# Substitutions in a nanobody against a Shuttleworthia DUF3783 protein

The target is a DUF3783 domain-containing protein from Shuttleworthia, and the sequence used may represent just one of its domains.

Target sequence: MTRKLLLFCVDQDRLREIRRLAQRMDIEVVRIERPGYWQKLGYLAKMTGFTEESRVYMGAEFPEEMMLMVGFGSRDLDWFLAAWKETGLPPVRLKAMATQTNLQWSPVALFQELFEEDRQMRFGS

The site lay across a short strand, nearby loops and flanking helices, mixing hydrophobic and charged side chains. The binder was a nanobody (VHH), numbered here sequentially along its chain.

Starting nanobody: QVQLQESGGGLVQAGGSLRLSCAASGSIVRKMAMGWYRQAPGKEREQVAGIDIDGDTNYADSVKGRFTISRDNDTVYLQMNSLKPEDTAVYYCAARNPLYPRRGGGGAYWGQGTQVTVSS

Computed backbone of the complex, before any changes:
């Protein structure tokens, strides 16, 4: 499976920095624009079995960056996070691994979940 | 499977110090956010300190400047200085992989707790 980063609410300078890192590691970077924030994440990642949503998102931009890691194995994740740390770049605070479950979600749904969990600083199930 | 075991609790005089340790085993671990919680009798469990997978730390207002969380590979520490009777509680270590949201199947792991008692 091709490894991809889906990026949300990332400005051009930030995008260039992340692309430079990802390119060294053969990771595809896709910046998702606001009109796509109702689509399923699997559709945005260009995976088979996901249909396009006809609605166009017209709402506000997310209040901060978000990153979804698609097609990463455990070793890939370790390698990527270590490489990111070595660059000294600020981390993307709201990040997640793609799963069979969350690939059915929209960026709006993912953002709401990650943002709320980070704000509440929950460890509970 | 992740298992967490706290140690370092005990009885200490007000103004004293204790260092709690949380040893993690299993398939953890550099990829998990970890933290310390406490629960006094008759009260709800509260977060005391946390360290995320990026290394950023956070503290409850009641312990800022007195408590320090740190991590060394598979072990997380809580250095507790200037202890007060109000800090008396069972202290729990917890871990969560923040890359897997709870609604998407993620969850947390908890230790059994270690008693800290601060006498006046």
């Amino acid at each position: 499976m091709t490894r991809k980063l889906l990026l949300f609410c990332v400005d051009q300078d930030r995008l260039r920095e992340i692309r430079r890192l990802a390119q060294r590691m053969d990771i595809e970077v896709v910046r998702i624009e606001r009109p796509g924030y109702w689509q399923k994440l699997g559709y945005l990642a260009k995976m088979t079995g996901f249909t396009e949503e006809s609605r166009v998102y017209m709402g506000a931009e997310f209040p901060e960056e978000m990153m979804l890691m698609v097609g990463f194995g455990s070793r890939d994740l370790d390698w990527f996070l270590a490489a990111w740390k070595e660059t000294g770049l600020p981390p993307v605070r709201l990040k997640a691994m793609a799963t069979q479950t969350n690939l059915q979600w929209s960026p709006v749904a993912l953002f709401q979940e990650l943002f709320e969990e980070d704000r509440q600083m929950r460890f509970g199930s | 499977q992740v298992q967490l075991q706290e140690s370092g609790g005990g009885l200490v005089q007000a103004g004293g110090s204790l260092r709690l340790s949380c040893a993690a085993s299993g398939s953890i671990v550099r990829k998990m956010a970890m933290g310390w919680y406490r629960q006094a009798p008759g009260k709800e469990r509260e977060q005391v300190a946390g360290i995320d997978i990026d290394g950023d730390t956070n503290y409850a207002d009641s312990v800022k400047g007195r408590f320090t969380i740190s991590r060394d590979n598979d072990t997380v520490y809580l250095q507790m200085n200037s202890l007060k009777p109000e800090d008396t509680a069972v202290y729990y270590c917890a871990a969560r992989n923040p890359l897997y949201p709870r609604r998407g199947g993620g969850g947390a792991y908890w230790g059994q707790g270690t008693q800290v008692t601060v006498s006046s």

At the outset, the nanobody's CDR3 ran along the target strand at Met97 and reached the helix bearing Glu117. CDR1 met target Asp78, and CDR2 lay against target Lys95. All structures and outcomes here were computed, not measured, so every effect on binding is a prediction.

Each design was built on, and compared with, the best one so far, called the template. The starting nanobody was the first template.

## K31L/R102G/G105S

The calculation disfavored K31L/R102G/G105S. In the template, Lys31 of CDR1 formed a salt bridge with target Asp78 and a hydrogen bond with Ser74. In CDR3, Arg102 lay against target Glu117, while Gly105 had no regular partner. The variant could not be placed reliably, so any explanation is an inference: leucine could not keep the polar bonds, and glycine left no side chain to cover Glu117.

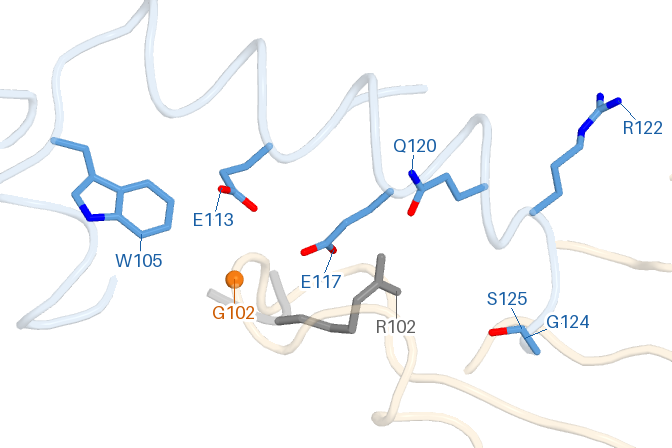
R102G near target Glu113, Glu117 and Gln120, with the old side chain in gray, the new one in orange and target residues in blue, as in all close-ups. The close-ups each come from a single predicted structure, whose polar contacts are dashed; the discussion ignores those that don't recur across predictions.

## Y100P/R102F/G104S

Y100P/R102F/G104S was expected to hurt binding badly. The nanobody's Tyr100 had rested on target Met97 and Thr99, Arg102 had met Glu117, and Gly104 had only grazed Thr101 and Trp105. No dependable pose emerged. Proline restricts the backbone and phenylalanine offers no charge to a glutamate, so either may have unsettled CDR3.

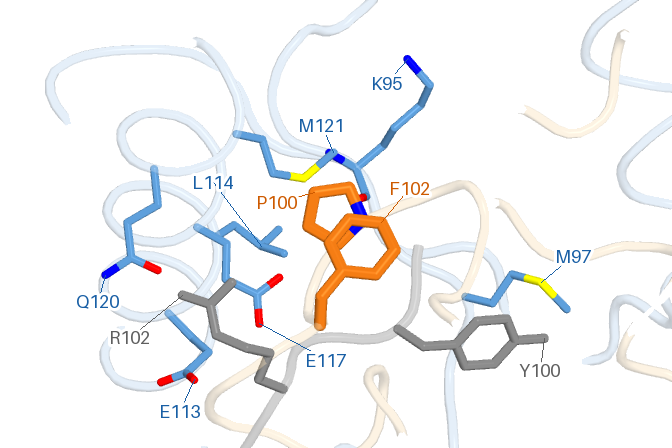
R102F and Y100P, with target Met97, Glu113, Leu114 and Glu117.

## G35F/N58Y

With G35F/N58Y, the nanobody was far more likely to bind, by the model. Gly35 in CDR1 had made no consistent contact, and Asn58 in CDR2 had only brushed target Met121. Both new rings settled against that methionine, with Tyr58 also reaching target Arg122. The nanobody's Asp52 joined them on Met121, although Lys31 lost its bond to target Ser74.

Methionine's flexible, nonpolar side chain fits well against aromatic rings, and covering it probably drove the gain, though neither ring was tested alone. This design became the template.

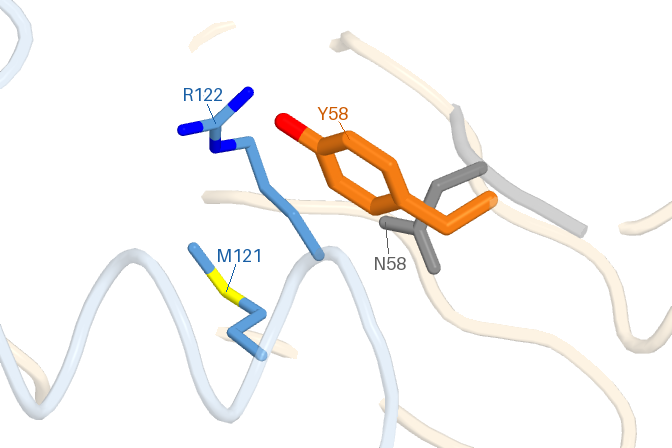
N58Y beside target Met121 and Arg122.

## D54F/Y100F

D54F/Y100F was strongly disfavored by the calculation. Asp54 in CDR2 had touched target Pro91 and paired with Lys95, while Tyr100 had covered target Met97 and Thr99. The variant's position was too uncertain to interpret. One substitution removed a complementary charge and the other a hydroxyl, and their costs could not be separated.

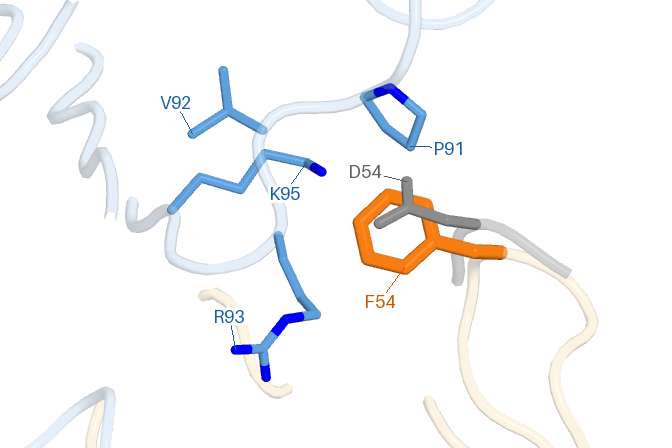
D54F with target Pro91, Arg93 and Lys95.

## I28D/K31F/I53L

I28D/K31F/I53L was expected to help. Phe31 gave up lysine's salt bridge but spread across target Leu77, Asp78 and Leu81, and the neighboring nanobody residue Arg30 took over the pairing with Asp78. Asp28 just reached target Ser74, where isoleucine had made no regular contact. Leu53 touched target Leu81 and Lys95 only lightly, whereas Ile53 had sat against Lys95.

The likeliest benefit was that CDR1 now covered the helix's leucines while still answering its negative charge. All three substitutions entered the template.

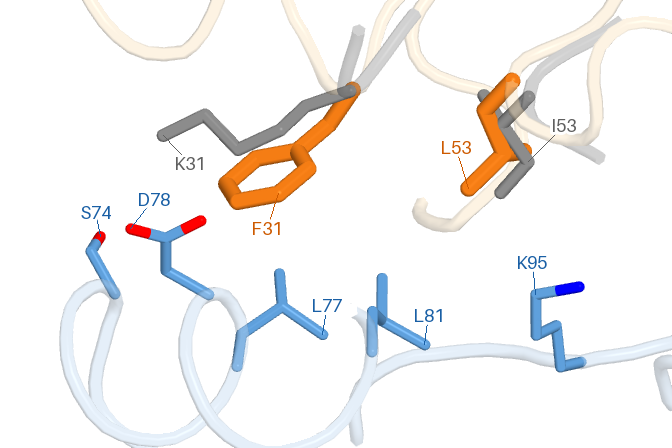
K31F and I53L among target Leu77, Asp78, Leu81 and Lys95.

## G50A/R102K

The calculation favored G50A/R102K. Alanine's methyl group in CDR2 reached target Met121, which glycine had not engaged. Lys102 kept arginine's backbone hydrogen bond and side-chain contact with target Glu117 but lost a hydrogen bond to Gln120. The nanobody's Asp52 also gained a salt bridge with target Arg93. A snugger fit around Met121 may explain the result, and both substitutions were carried forward.

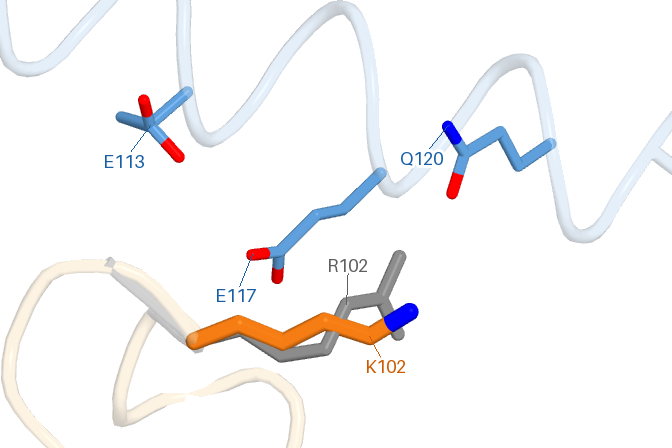
R102K near target Glu113, Glu117 and Gln120.

## R30K/R96K

R30K/R96K was expected to make little difference. Lys30 preserved the salt bridge with target Asp78 and lay against it, and Lys96 in CDR3 preserved the one with target Glu117. Either basic side chain apparently served here. The nanobody's Asp52, Asp56 and Tyr58 lost their bonds to target Arg93, suggesting that those bonds alone were not decisive. The template stayed unchanged.

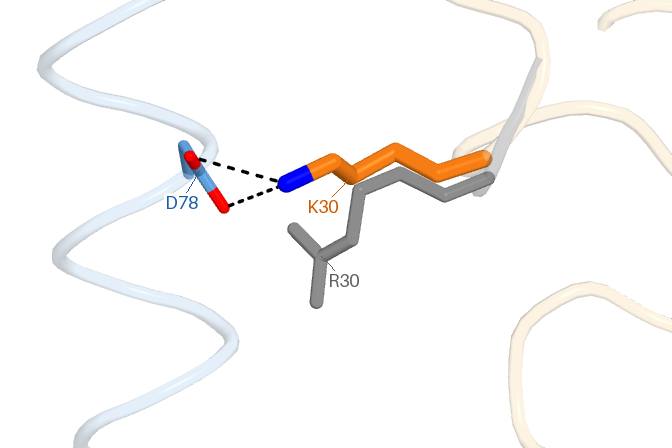
R30K next to target Asp78.

## M34Y/D52R/Y100F

By the model, M34Y/D52R/Y100F made binding much less likely. Position 34 stayed out of the interface. Arg52 still touched target Met121 and found a salt bridge with Asp118, but it put a positive charge beside Arg93, aspartate's former partner. Phe100 lost tyrosine's hold on target Met97 and Thr99, and the nanobody's Phe31 left target Leu81. Repulsion and a looser CDR3 could both have contributed.

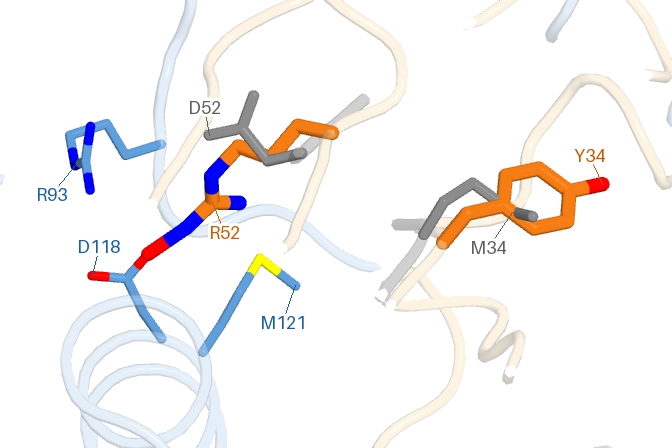
D52R and M34Y, with target Arg93, Asp118 and Met121.

## D52R/G106S

D52R/G106S was also expected to hurt severely. Like the glycine before it, Ser106 made no lasting contact. Arg52 bonded to target Asp118 and the backbone of Arg93, yet again sat near Arg93's positive charge. The pose shifted, moving the nanobody's Phe31 off target Asp78 and Leu81 toward Gly73, Ser74 and Met97. With Tyr100 retained this time, the charge reversal was the main suspect.

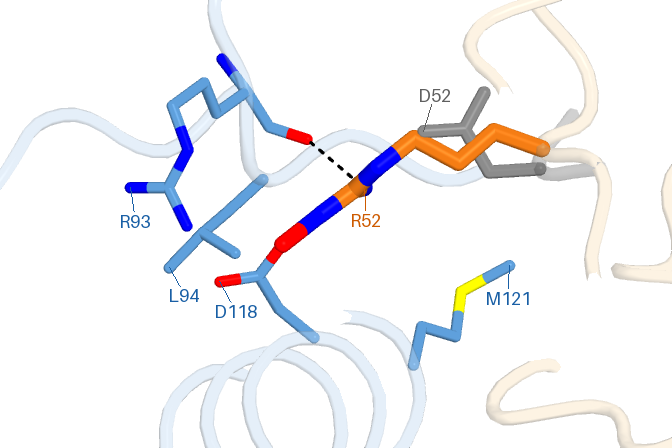
D52R with target Arg93, Asp118 and Met121, the old binder superimposed on the new pose.

## A33G/R96K

A33G/R96K was disfavored by the calculation. Position 33 in CDR1 skimmed target Met121 both before and after. Lys96 failed to keep arginine's salt bridge with target Glu117, and Lys102 lost its packing there. Since Lys96 had made that bridge in an earlier design, lysine may be a less dependable partner, or the flexible glycine may have loosened its surroundings.

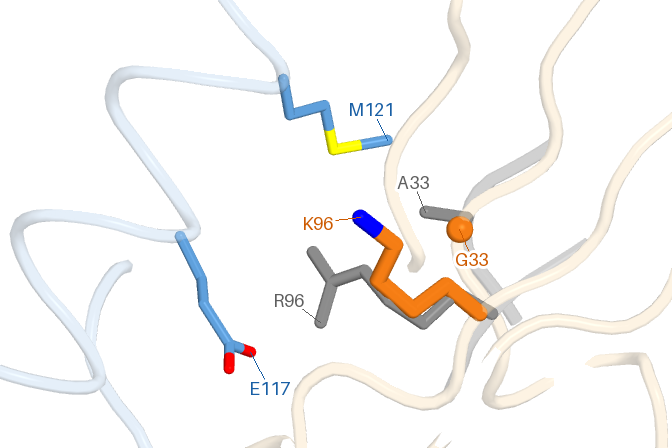
R96K and A33G, with target Glu117 and Met121.

## R30S/L99Y

The nanobody carrying R30S/L99Y was far less likely to bind, by the model. Ser30 lost the salt bridge with target Asp78. In CDR3, Leu99 had nestled among target Leu77, Lys95, Ala96 and Met97. Tyrosine kept the backbone-to-backbone hydrogen bond with Met97, but its side chain traded Met97 for Leu81. CDR2 meanwhile lost contacts with target Pro91, Arg93 and Lys95, perhaps because the larger ring nudged it away.

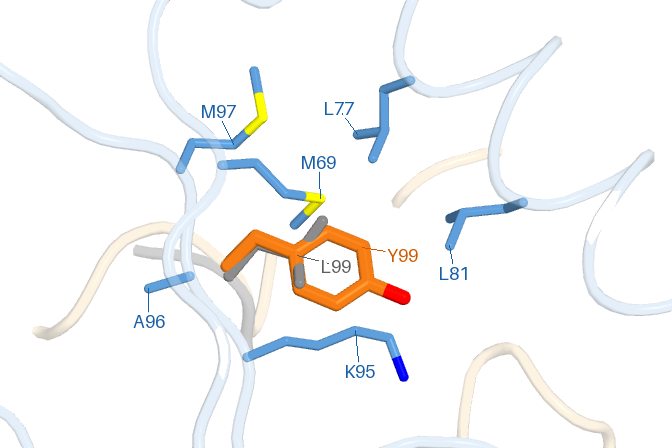
L99Y among target Leu77, Leu81, Lys95, Ala96 and Met97.

## D54E/R96D

The calculation weighed heavily against D54E/R96D. Glu54 reproduced aspartate's contact with target Pro91 and its salt bridge with Lys95. Asp96, however, faced target Glu117 with a like charge where arginine had attracted it. The nanobody's Lys102 also lost its packing against Glu117, as did Leu53 against target Lys95. Repulsion at position 96 was the more plausible cause.

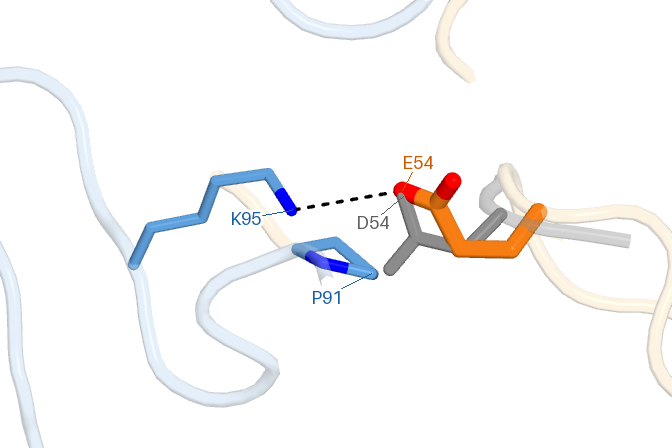
D54E beside target Pro91 and Lys95.

## F31Y/A50G

F31Y/A50G was expected to hurt. Tyr31 retained phenylalanine's contacts with target Leu77, Asp78 and Leu81 and added hydrogen bonding to Asp78. Gly50 no longer reached target Met121, and CDR2's bonds to target Arg93 disappeared. The result fit a useful role for alanine's methyl group, although burying the new hydroxyl may also have carried a cost.

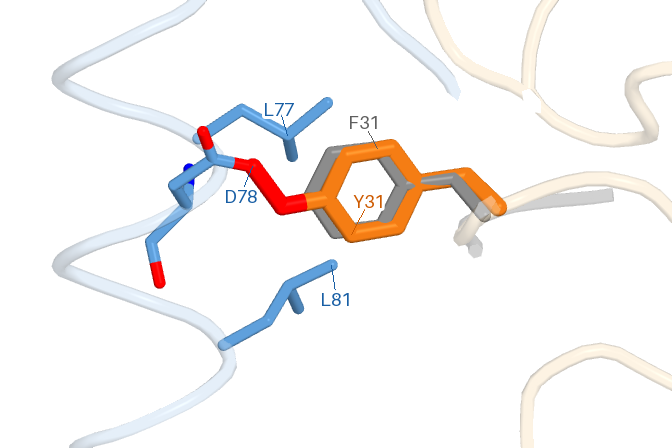
F31Y against target Leu77, Asp78 and Leu81.

## Y58T/L99A

Y58T/L99A left the nanobody much less likely to bind, by the model. Tyr58 had covered target Met121 and Arg122 and hydrogen-bonded to Arg93, while Leu99 had fitted between target Leu77 and the strand. No trustworthy pose was found. Shrinking both side chains presumably removed hydrophobic support from separate parts of the interface at once.

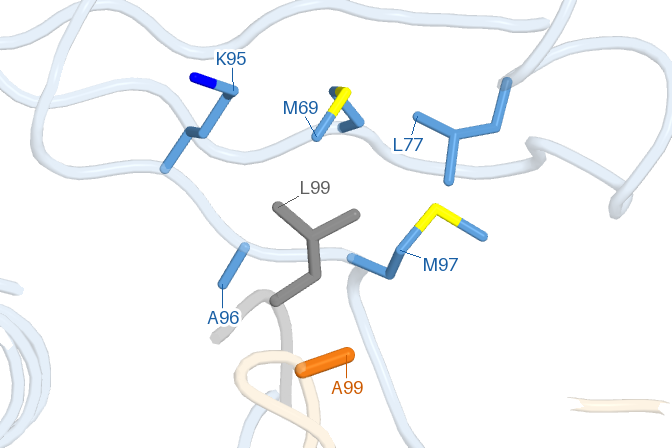
L99A with target Met69, Leu77, Lys95, Ala96 and Met97.

## Y58W/R96K

Y58W/R96K was sharply disfavored by the calculation. Trp58 lay along target Arg122, Phe123 and Gly124 and bonded to the Arg122 backbone, but gave up tyrosine's contacts with Met121 and Arg93. Lys96 kept the salt bridge with target Glu117, although Lys102 lost its packing there. As R96K had been tolerated alongside R30K, the bulkier ring's departure from Met121 was the likelier problem.

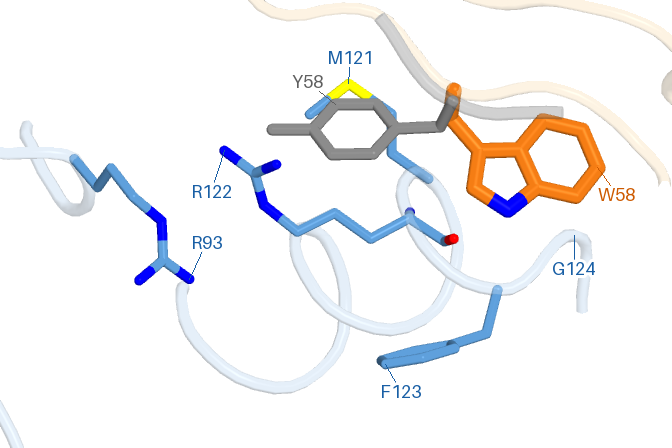
Y58W with target Arg93, Met121, Arg122, Phe123 and Gly124.

## R30K/D52R/Y100F

A large loss of binding was expected from R30K/D52R/Y100F. Lys30 maintained the pairing with target Asp78. Arg52 again reached target Asp118 at the price of approaching Arg93's charge, and Phe100 left target Met97 and Thr99 for a faint contact with Glu113. The ring's repeated displacement suggested that tyrosine's hydroxyl helped position it, though Arg52 was present both times.

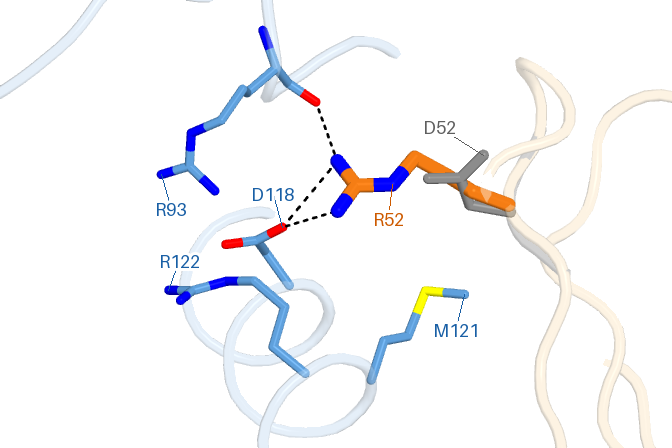
D52R near target Arg93, Asp118 and Met121, with the old binder overlaid on the new pose.

## F31P/Y100H

The calculation strongly disfavored F31P/Y100H. Pro31 touched only target Leu77, abandoning Asp78 and Leu81. His100 lost target Met97 and scarcely reached Thr99. CDR2 also shed contacts with target Arg93 and Lys95. Both replacement rings were smaller, and probably covered too little of the surface their predecessors had occupied.

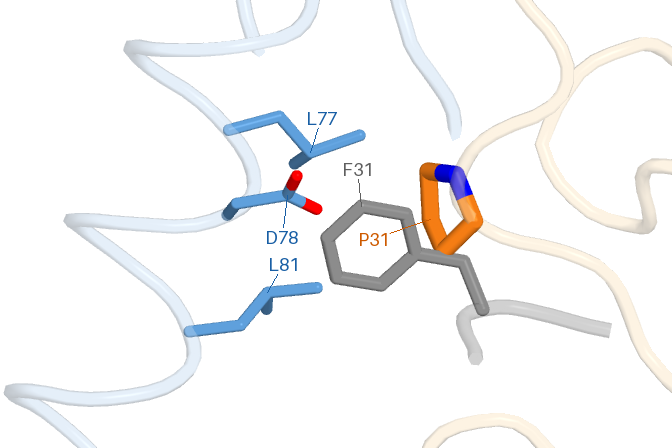
F31P with target Leu77, Asp78 and Leu81.

## F35G/D52R

With F35G/D52R, binding was far less likely, by the model. Phe35 and Asp52 had both lain against target Met121, and Asp52 had also paired with Arg93. The variant could not be positioned with confidence. Removing the ring while introducing a positive charge near Arg93 plausibly undermined this whole side of the interface.

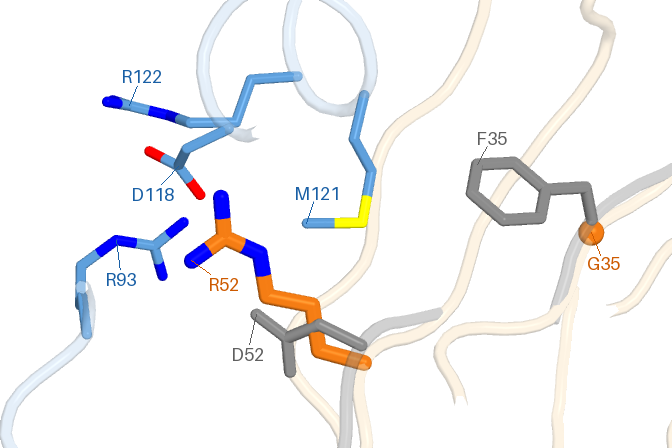
D52R and F35G near target Arg93 and Met121, with the variant laid onto the earlier design's pose.

## The resulting nanobody

The best design overall carried I28D/K31F/G35F/G50A/I53L/N58Y/R102K. It had a confidently modeled interface and was far more likely to bind than the starting nanobody, by the model.

Final sequence: QVQLQESGGGLVQAGGSLRLSCAASGSDVRFMAMFWYRQAPGKEREQVAAIDLDGDTYYADSVKGRFTISRDNDTVYLQMNSLKPEDTAVYYCAARNPLYPKRGGGGAYWGQGTQVTVSS

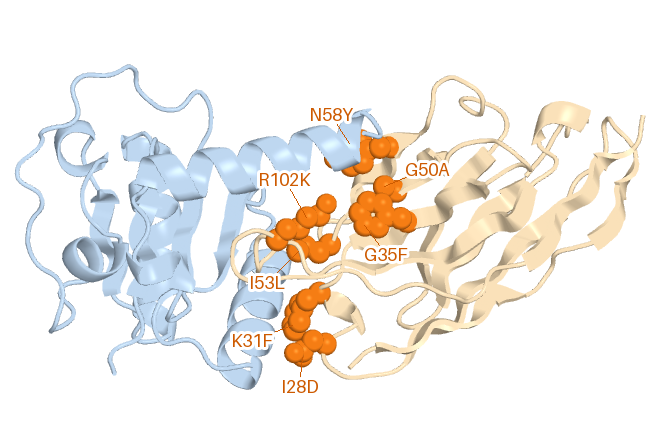
The whole complex, with the target in pale blue, the binder in pale orange and side chains that differ from the start as orange spheres.

## What this target wants from a binder

The predictions favored enclosing target Met121 with the binder's Phe35, Ala50 and Tyr58, and covering target Leu77 and Leu81 with Phe31. In CDR3, they favored keeping Leu99, with its backbone bonded to target Met97, and Tyr100 over Met97 and Thr99. The binder's Pro101 and Arg103, never varied, lay against target Trp105.

Around these hydrophobic contacts, the calculation favored complementary charges: a basic residue at binder position 30 for target Asp78, Arg96 and Lys102 near target Glu117, and acidic residues at 52 and 54 for target Arg93 and Lys95.

Designs that reversed the charge at 52 or 96, resized the side chain at 58 or 99, or replaced Tyr100 were all strongly disfavored, though each carried other substitutions too. Extra hydrogen bonds did not rescue designs that uncovered part of Met121. The predictions favored side chains sized to the target's hydrophobic patches, with opposite charges meeting at their edges.